# Mutations in a minibinder against a bacterial GIY-YIG domain-containing protein

Target, a GIY-YIG domain-containing protein from bacteria: MKYVYILESLDGAHFYVGITDDLRARLAKHNAGEVPHTSKYKPWKLRTYVAFSDERLAIAFERYLKSGSGRAFAKKHL

Starting minibinder: EKITIVEMYIDKERGKSMYESVLKKGLEDFSKELKELSFPYKILSVELLSARKDEDGYYFTYKVKNLRLV

This is the structural model for those sequences.
């Protein structure tokens, strides 16, 4: 399964969208400060994930969620 | 046509109120929105296979039938 995930900072002010094959390992890296893009607002909690058995669909969904319309969708539904 | 298994997790604070409409509508809206942004897939149908919860939140498994457009 390929995981498209959304993290939320503990204060609720920041969100991060990512993709991984191993969500536990990836979340641990975010919270250890080992991911430069997200280290400033650690710790993170898992808000949502959508996992796909099709890698190409997962990649397409991640790209969508990072777009303006995808963020509006995620805010309303995820 | 292709069959994709989709698993969704929503945290406990939001999962209950968003559960039954979000994943189904989200996958359909995903298809519509991404066509305008060079989306290579169309979502044809979504079937709920299972739903469960634990102390962390809600978990949904879907069978999704999709068509690759490119």
């Amino acid at each position: 399964m390929k995981y498209v995930y959304i993290l939320e900072s503990l204060d609720g002010a920041h969100f991060y969208v990512g993709i991984t094959d191993d969500l536990r390992a990836r979340l641990a890296k975010h919270n250890a400060g080992e991911v430069p893009h997200t280290s400033k607002y650690k710790p993170w909690k898992l808000r949502t994930y959508v996992a796909f058995s099709d890698e190409r669909l997962a990649i397409a969904f991640e790209r969508y969620l990072k777009s303006g319309s995808g963020r509006a969708f995620a805010k309303k539904h995820l | 046509e292709k069959i994709t298994i989709v698993e969704m997790y929503i945290d406990k604070e939001r999962g209950k109120s968003m559960y039954e409409s979000v994943l189904k509508k989200g996958l359909e809206d995903f298809s519509k929105e991404l066509k305008e942004l060079s989306f290579p897939y169309k979502i044809l149908s979504v079937e709920l296979l299972s739903a469960r919860k634990d102390e962390d939140g809600y978990y949904f498994t879907y069978k999704v039938k999709n068509l690759r457009l490119v």

Every structure and every change in binding described here comes from prediction, and none from measurement.

## Step 1: threonine 4 to valine, tyrosine 9 to phenylalanine, isoleucine 43 to alanine

On the binder's first strand, Thr4 rests on target Phe52, Asp54 and Leu57, and Tyr9 lies along target Leu46 to Tyr49. Binder Ile43, in a loop, has no stable contact. Computed binding goes up, making this the best design so far.

Val4 retains target Asp54 and Leu57, Phe9 keeps the tyrosine's contacts, and Ala43 touches nothing consistently. The binder shifts: its second helix loses target Phe61 and Tyr64, while its loop residues Phe39, Pro40 and Tyr41 gain target Phe73, Tyr64 and Phe52, respectively. This repacking may help, but no single mutation can be credited.

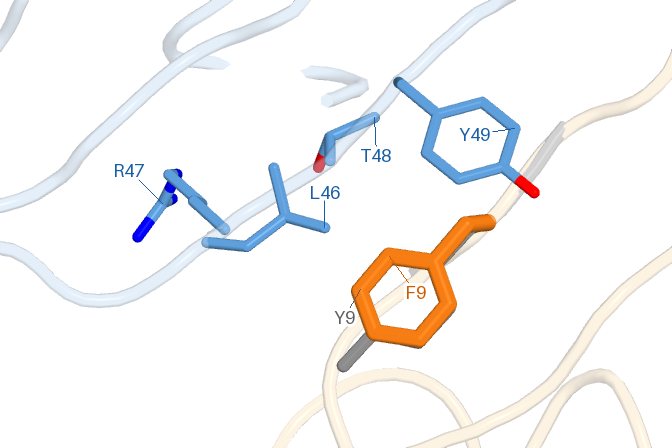
Tyrosine 9 to phenylalanine beside target Leu46 to Tyr49, with the old side chain gray, the new one orange and target residues blue. The close-ups each come from a single predicted structure, whose polar contacts are dashed; the text counts only contacts that most of the models share.

## Step 2: isoleucine 10 to phenylalanine

Binder Ile10, on the first strand, only grazes target Arg47. Computed binding holds about level, and the mutation is not kept. Phe10 reaches target Thr48 and Leu78, but binder Arg14 loses hydrogen bonds to target Thr48 and the Arg47 backbone, so gain and loss may cancel.

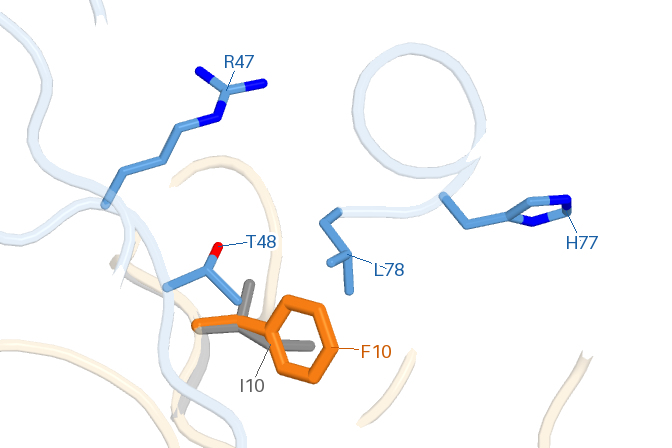
Isoleucine 10 to phenylalanine, with target Arg47, Thr48, His77 and Leu78.

## Step 3: isoleucine 5 to tryptophan, phenylalanine 39 to tyrosine, tyrosine 41 to isoleucine

Binder Ile5 hydrogen-bonds through its backbone to target Ser53. Binder Phe39 touches target Phe73, and binder Tyr41 sits against target Phe52, Leu57 and Phe61. The combination lowers computed binding and is dropped. Trp5 keeps the backbone bonds, but in a shifted pose Tyr39 only brushes target Arg56 and Ile41 has no lasting partner. Lost aromatic packing is a plausible cause.

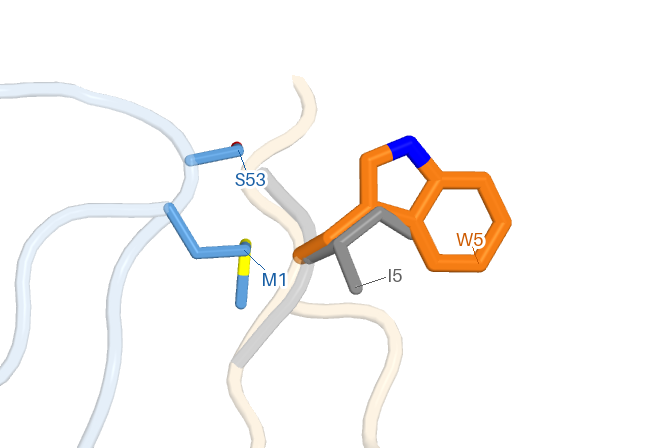
Isoleucine 5 to tryptophan, with target Met1 and Ser53.

## Step 4: phenylalanine 39 to arginine

The binder's Phe39 ring meets target Phe73. With arginine there, computed binding goes down, so phenylalanine stays. Arg39 finds no partner, the pose moves, and binder Pro40 and Tyr41 lose contacts with the target's aromatic rings. A charged side chain probably unsettles the loop on this hydrophobic patch.

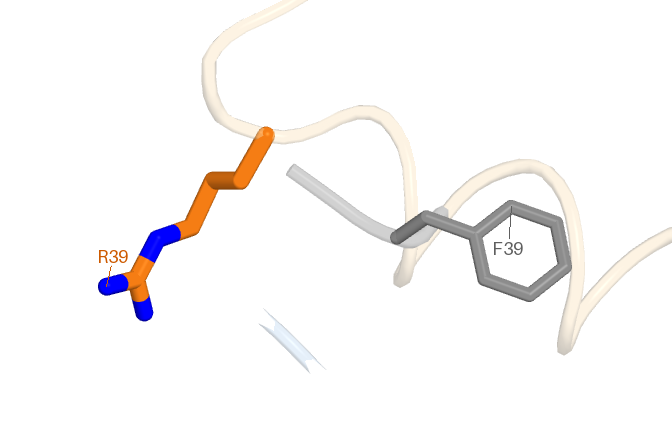
Phenylalanine 39 to arginine, with the old binder laid onto the new pose and no target residue close enough to draw.

## Step 5: isoleucine 5 to methionine, phenylalanine 9 to glutamine, arginine 14 to threonine

Binder Ile5 pairs with target Ser53, and binder Phe9 covers target Leu46 to Tyr49. From a loop, binder Arg14 hydrogen-bonds to target Thr48 and the backbones of Arg47 and Leu78. Computed binding falls, and none of the mutations is retained.

Met5 preserves the pairing, but Gln9 packs only against target Tyr49 and Thr14 loses the arginine's hydrogen bonds. These losses seem to outweigh a new salt bridge between binder Asp11 and target Arg47.

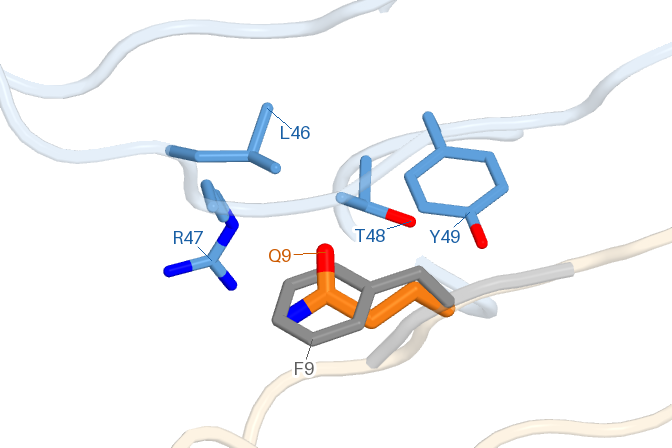
Phenylalanine 9 to glutamine, with target Leu46 to Tyr49.

## Step 6: isoleucine 5 to threonine, phenylalanine 9 to methionine, leucine 67 to valine

Alongside the strand contacts of Ile5 and Phe9, the binder's loop residue Leu67 leans on target Phe52 and Leu57. Here computed binding goes down, and the variant is set aside. Thr5 keeps its backbone bonds, but Met9 no longer packs against target Arg47 and Thr48, and the shorter Val67 misses target Phe52. Thinner packing may be responsible.

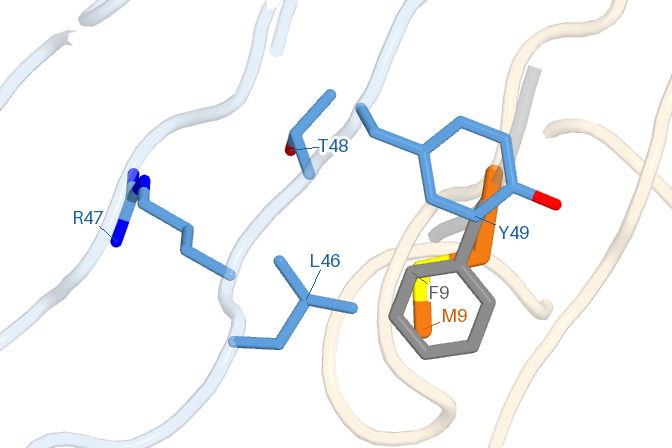
Phenylalanine 9 to methionine, with target Leu46 to Tyr49.

## Step 7: lysine 2 to tyrosine, arginine 14 to threonine, phenylalanine 39 to leucine

Binder Lys2 forms a salt bridge with target Asp54, while the binder's Arg14 and Phe39 engage target Arg47 and Phe73, respectively. The result is a drop in computed binding, leaving the best design so far unchanged. Tyr2 hydrogen-bonds to target Asp54 without the charge pairing, Thr14 hardly reaches the target, and Leu39 loses contact. Any of these could contribute.

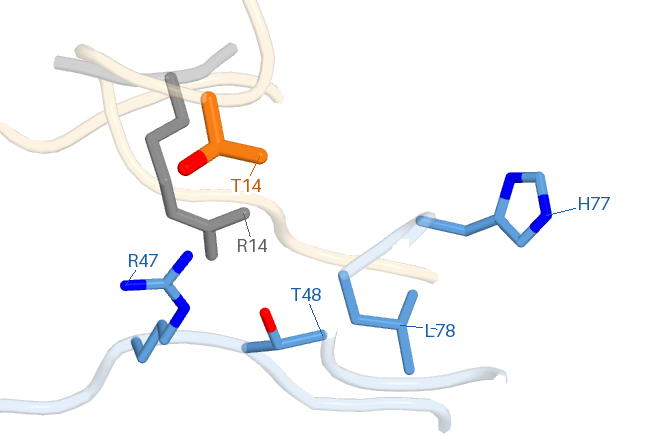
Arginine 14 to threonine, with target Arg47, Thr48, His77 and Leu78.

## Step 8: arginine 14 to isoleucine

Binder Arg14 hydrogen-bonds to target Arg47, Thr48 and Leu78, although it brings its positive charge close to that of Arg47. Computed binding goes down with isoleucine, so arginine remains. Ile14 still lies against target Arg47 but makes none of those bonds. The long polar side chain appears to be worth its likely charge repulsion.

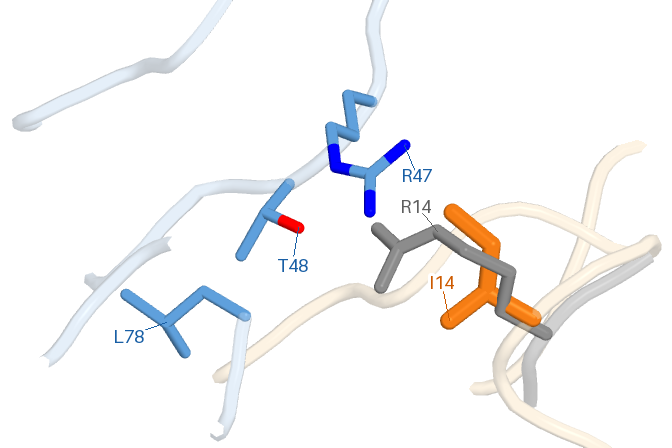
Arginine 14 to isoleucine, with target Arg47, Thr48 and Leu78.

## Step 9: tyrosine 41 to phenylalanine

Binder Tyr41 contacts target Phe52, Leu57 and Phe61 and hydrogen-bonds to the backbones of the last two. Removing its hydroxyl sends computed binding up, and this becomes the best design so far.

Phe41 stays against target Phe52 and Phe61, and binder Leu69 gains contact with target Ala60. Burying a hydroxyl means stripping away its water, which in this hydrophobic site may cost more than its hydrogen bonds return.

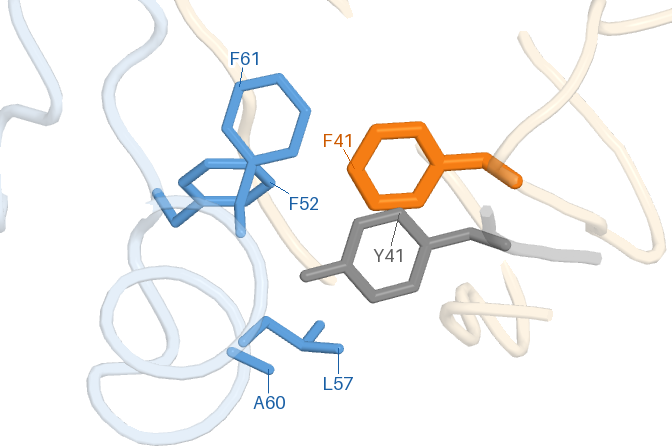
Tyrosine 41 to phenylalanine, with target Phe52, Leu57, Ala60 and Phe61.

## Step 10: valine 4 to threonine, phenylalanine 39 to histidine, alanine 43 to isoleucine

Binder Val4 touches target Asp54 and Leu57. The binder's Phe39 now only skims target Tyr64 and Phe73, and its Ala43 has no partner. Computed binding goes down sharply, and the set is discarded. Thr4 keeps only target Leu57, and neither His39 nor Ile43 makes stable contact. The pose shifts and binder Pro40 and Leu67 lose aromatic partners, perhaps because the mutations reshape the loop.

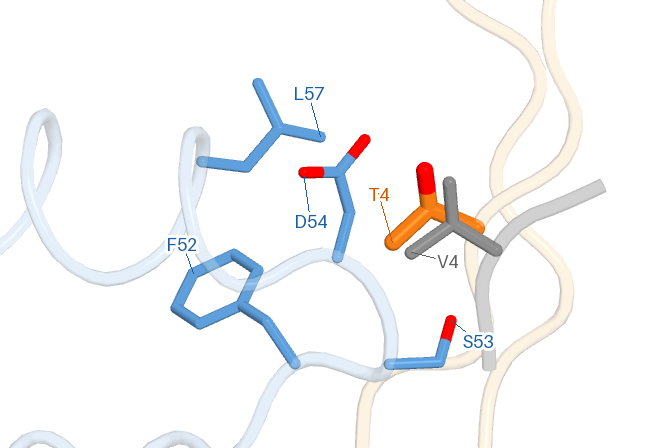
Valine 4 to threonine, with target Phe52, Ser53, Asp54 and Leu57.

## Step 11: lysine 35 to isoleucine

Lys35, in the binder's second helix, has no regular contact with the target. Computed binding declines, so lysine is kept. Ile35 makes no contact either. Binder Pro40 loses target Phe73 while binder Phe41 gains target Leu57, but the contacts offer no clear explanation.

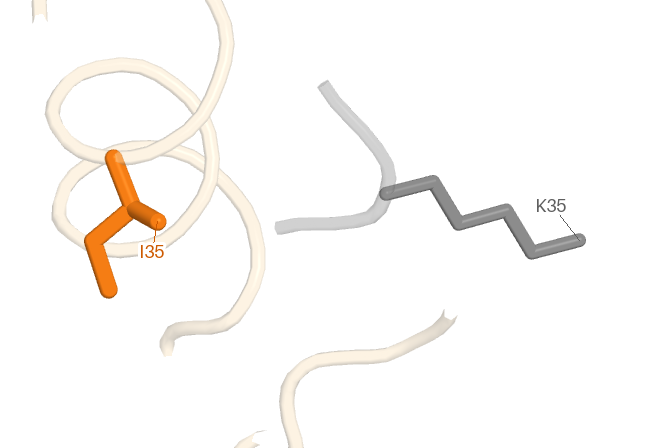
Lysine 35 to isoleucine, with the old binder laid onto the new pose and no target residue close enough to draw.

## Step 12: phenylalanine 9 to glutamine

The ring of binder Phe9 spans target Leu46 to Tyr49. On its own, this mutation brings computed binding down and is not adopted. Gln9 keeps the backbone pairing but packs only against target Tyr49, and binder Asp11 loses its backbone bond to target Arg47. A broad ring probably covers this strand better than a flexible amide does.

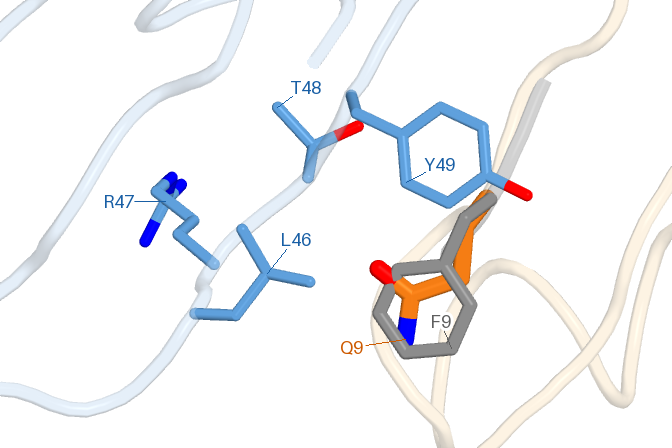
Phenylalanine 9 to glutamine, with target Leu46 to Tyr49.

## Step 13: glutamate 7 to isoleucine, aspartate 11 to tyrosine, phenylalanine 41 to methionine

Binder Glu7 hydrogen-bonds to target Tyr49 and the Ala51 backbone, binder Asp11 pairs with the target Arg47 backbone, and binder Phe41 meets target Phe52 and Phe61. A large fall in computed binding follows, and the variant is abandoned. The binder cannot be placed reliably, so its new contacts and the cause are unknown.

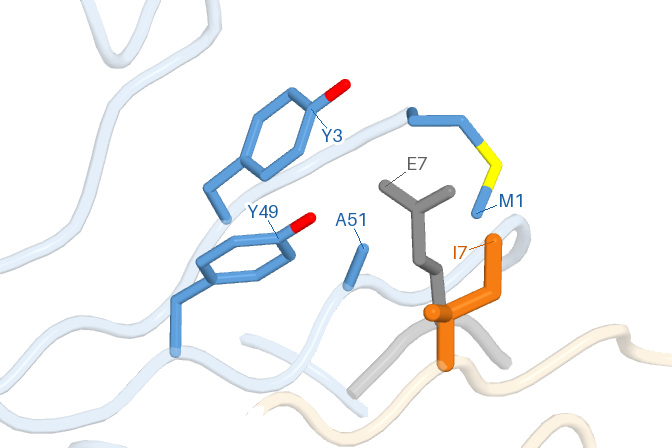
Glutamate 7 to isoleucine, with target Met1, Tyr3, Tyr49 and Ala51.

## Step 14: arginine 14 to serine, leucine 67 to valine, arginine 68 to methionine

Binder Arg14 bonds to target Arg47, Thr48 and Leu78. The binder's Leu67 rests on target Phe52 and Leu57, and its Arg68 grazes that leucine. Computed binding goes far down, and nothing is carried forward. Ser14 bonds only to target Arg47, Val67 loses target Phe52, and Met68 is out of contact. Weakening separate parts of the interface together may explain the size of the drop.

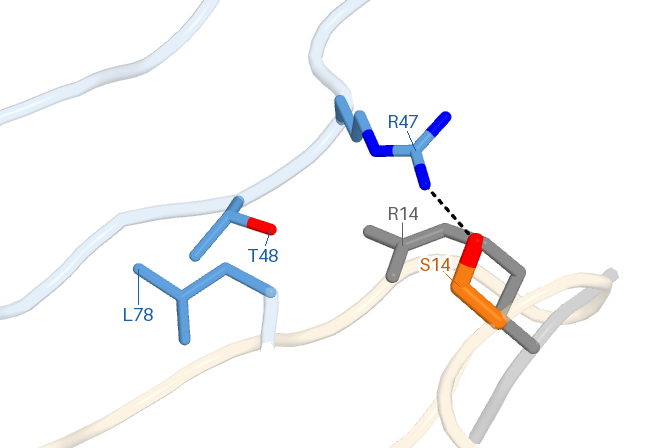
Arginine 14 to serine, with target Arg47, Thr48 and Leu78.

## Step 15: isoleucine 10 to phenylalanine

Binder Ile10 still lies just within reach of target Arg47, now in the design carrying Phe41. Computed binding hardly moves, and isoleucine stays. Phe10 gains target Thr48, while binder Arg14 loses the same hydrogen bonds as in step 2, suggesting that the two side chains compete for space.

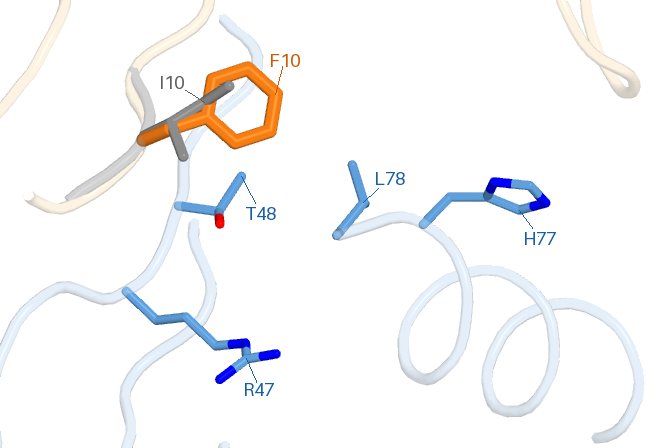
Isoleucine 10 to phenylalanine, with target Arg47, Thr48, His77 and Leu78.

## Step 16: valine 4 to threonine, phenylalanine 9 to tyrosine, serine 17 to alanine

Binder Val4 and Phe9 sit against target Leu57 and Tyr49, respectively, among other residues, while Ser17 in the binder's first helix has no partner. Computed binding is essentially unchanged, and the set is not kept. Thr4 touches the target only lightly, Tyr9 reproduces the phenylalanine's contacts, and Ala17 makes none. Either ring seems acceptable at position 9, which casts doubt on that mutation as the source of the gain in step 1.

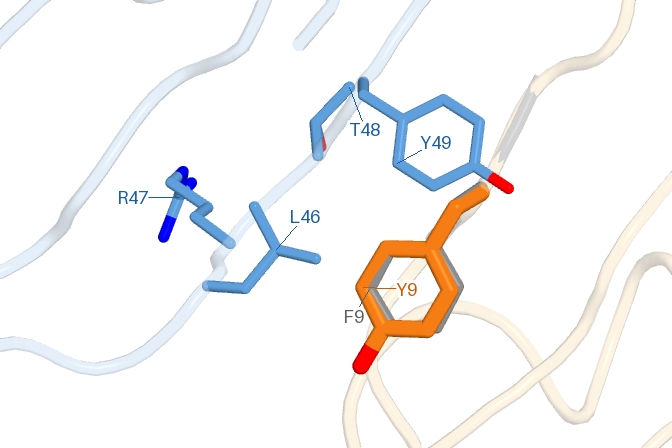
Phenylalanine 9 to tyrosine, with target Leu46 to Tyr49.

## Step 17: glutamate 55 to lysine

Glu55 lies in a binder loop without lasting target contact. Reversing its charge leaves computed binding about where it was, and glutamate remains. Lys55 also has no partner, so the position is probably too remote to matter.

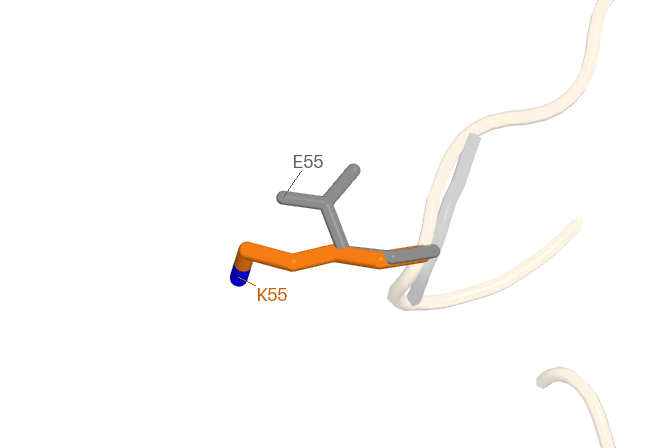
Glutamate 55 to lysine, with no target residue close enough to draw.

## Step 18: valine 6 to phenylalanine, leucine 67 to phenylalanine, arginine 68 to lysine

Binder Val6 and Leu67 both contact target Phe52, and binder Leu67 and, faintly, Arg68 touch target Leu57. Down goes computed binding, and the mutations are left out. Phe6 adds target Val50, but Phe67 loses target Phe52, Lys68 has no partner, and binder Ile5 loses its backbone bonds to target Ser53. The larger rings may pry the paired strands apart.

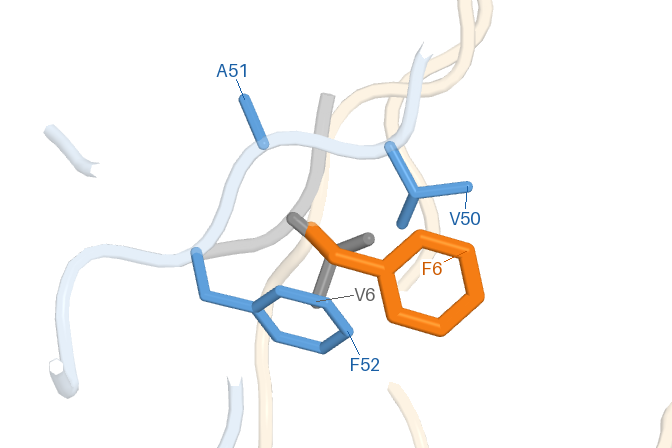
Valine 6 to phenylalanine, with target Val50, Ala51 and Phe52.

## Step 19: glutamate 7 to asparagine, phenylalanine 9 to isoleucine, phenylalanine 39 to leucine

Binder Glu7 and Phe9 both engage target Tyr49, and binder Phe39 lightly touches target Tyr64 and Phe73. Computed binding drops steeply, and the variant is not retained. No dependable binding arrangement emerges. As in step 13, Glu7 is replaced, but the accompanying mutations prevent assigning the loss to it.

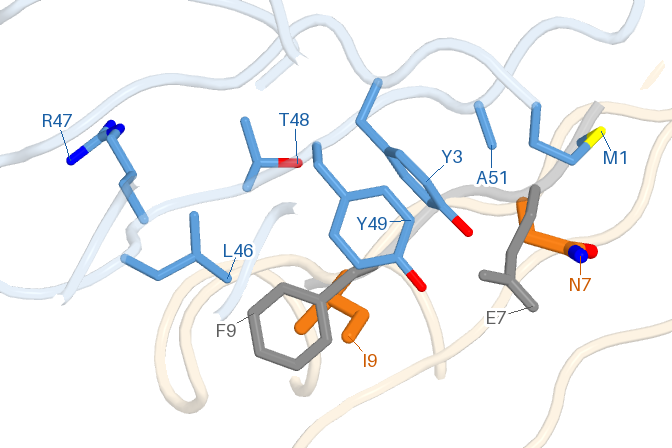
Phenylalanine 9 to isoleucine and glutamate 7 to asparagine, with target residues including Leu46 to Tyr49 and Ala51.

## The final design

The best design overall comes from step 9 and carries Val4, Phe9, Phe41 and Ala43. Its computed binding is far above that of the starting design, and its interface is predicted with confidence.

Final sequence: EKIVIVEMFIDKERGKSMYESVLKKGLEDFSKELKELSFPFKALSVELLSARKDEDGYYFTYKVKNLRLV

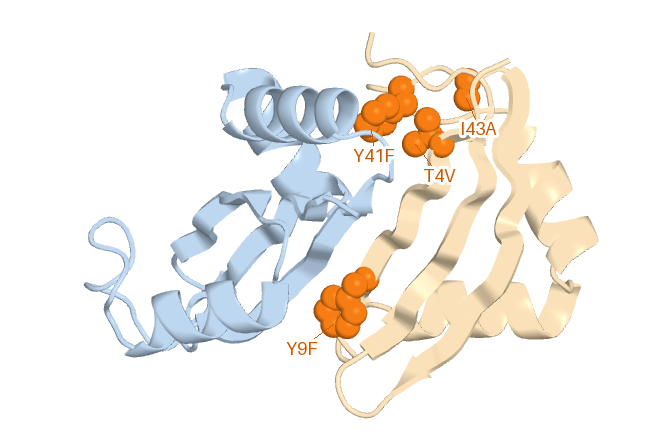
The whole final complex, with the target pale blue, the binder pale orange and side chains that differ from the start as orange spheres.

## What this target wants from a binder

The predictions favor a binder strand whose positions 5, 7, 9 and 11 pair through the backbone with target Ser53, Ala51, Tyr49 and Arg47. They favor an aromatic ring at binder position 9 and a long hydrogen-bond donor, arginine, at 14. Binder Glu7 and Lys2 supply polar contacts with target Tyr49 and Asp54, though neither is tested alone.

Against the target's hydrophobic patch of Phe52, Leu57, Phe61, Tyr64 and Phe73, the predictions favor nonpolar side chains from the binder: phenylalanine over tyrosine at 41, supported by Val4, Val6, Pro40 and Leu67.

They argue against glutamine at binder position 9, a shorter residue at 14, arginine at 39 and isoleucine at 35. With less certainty, they also discourage adding bulk at 6 and 67 together or shortening Leu67.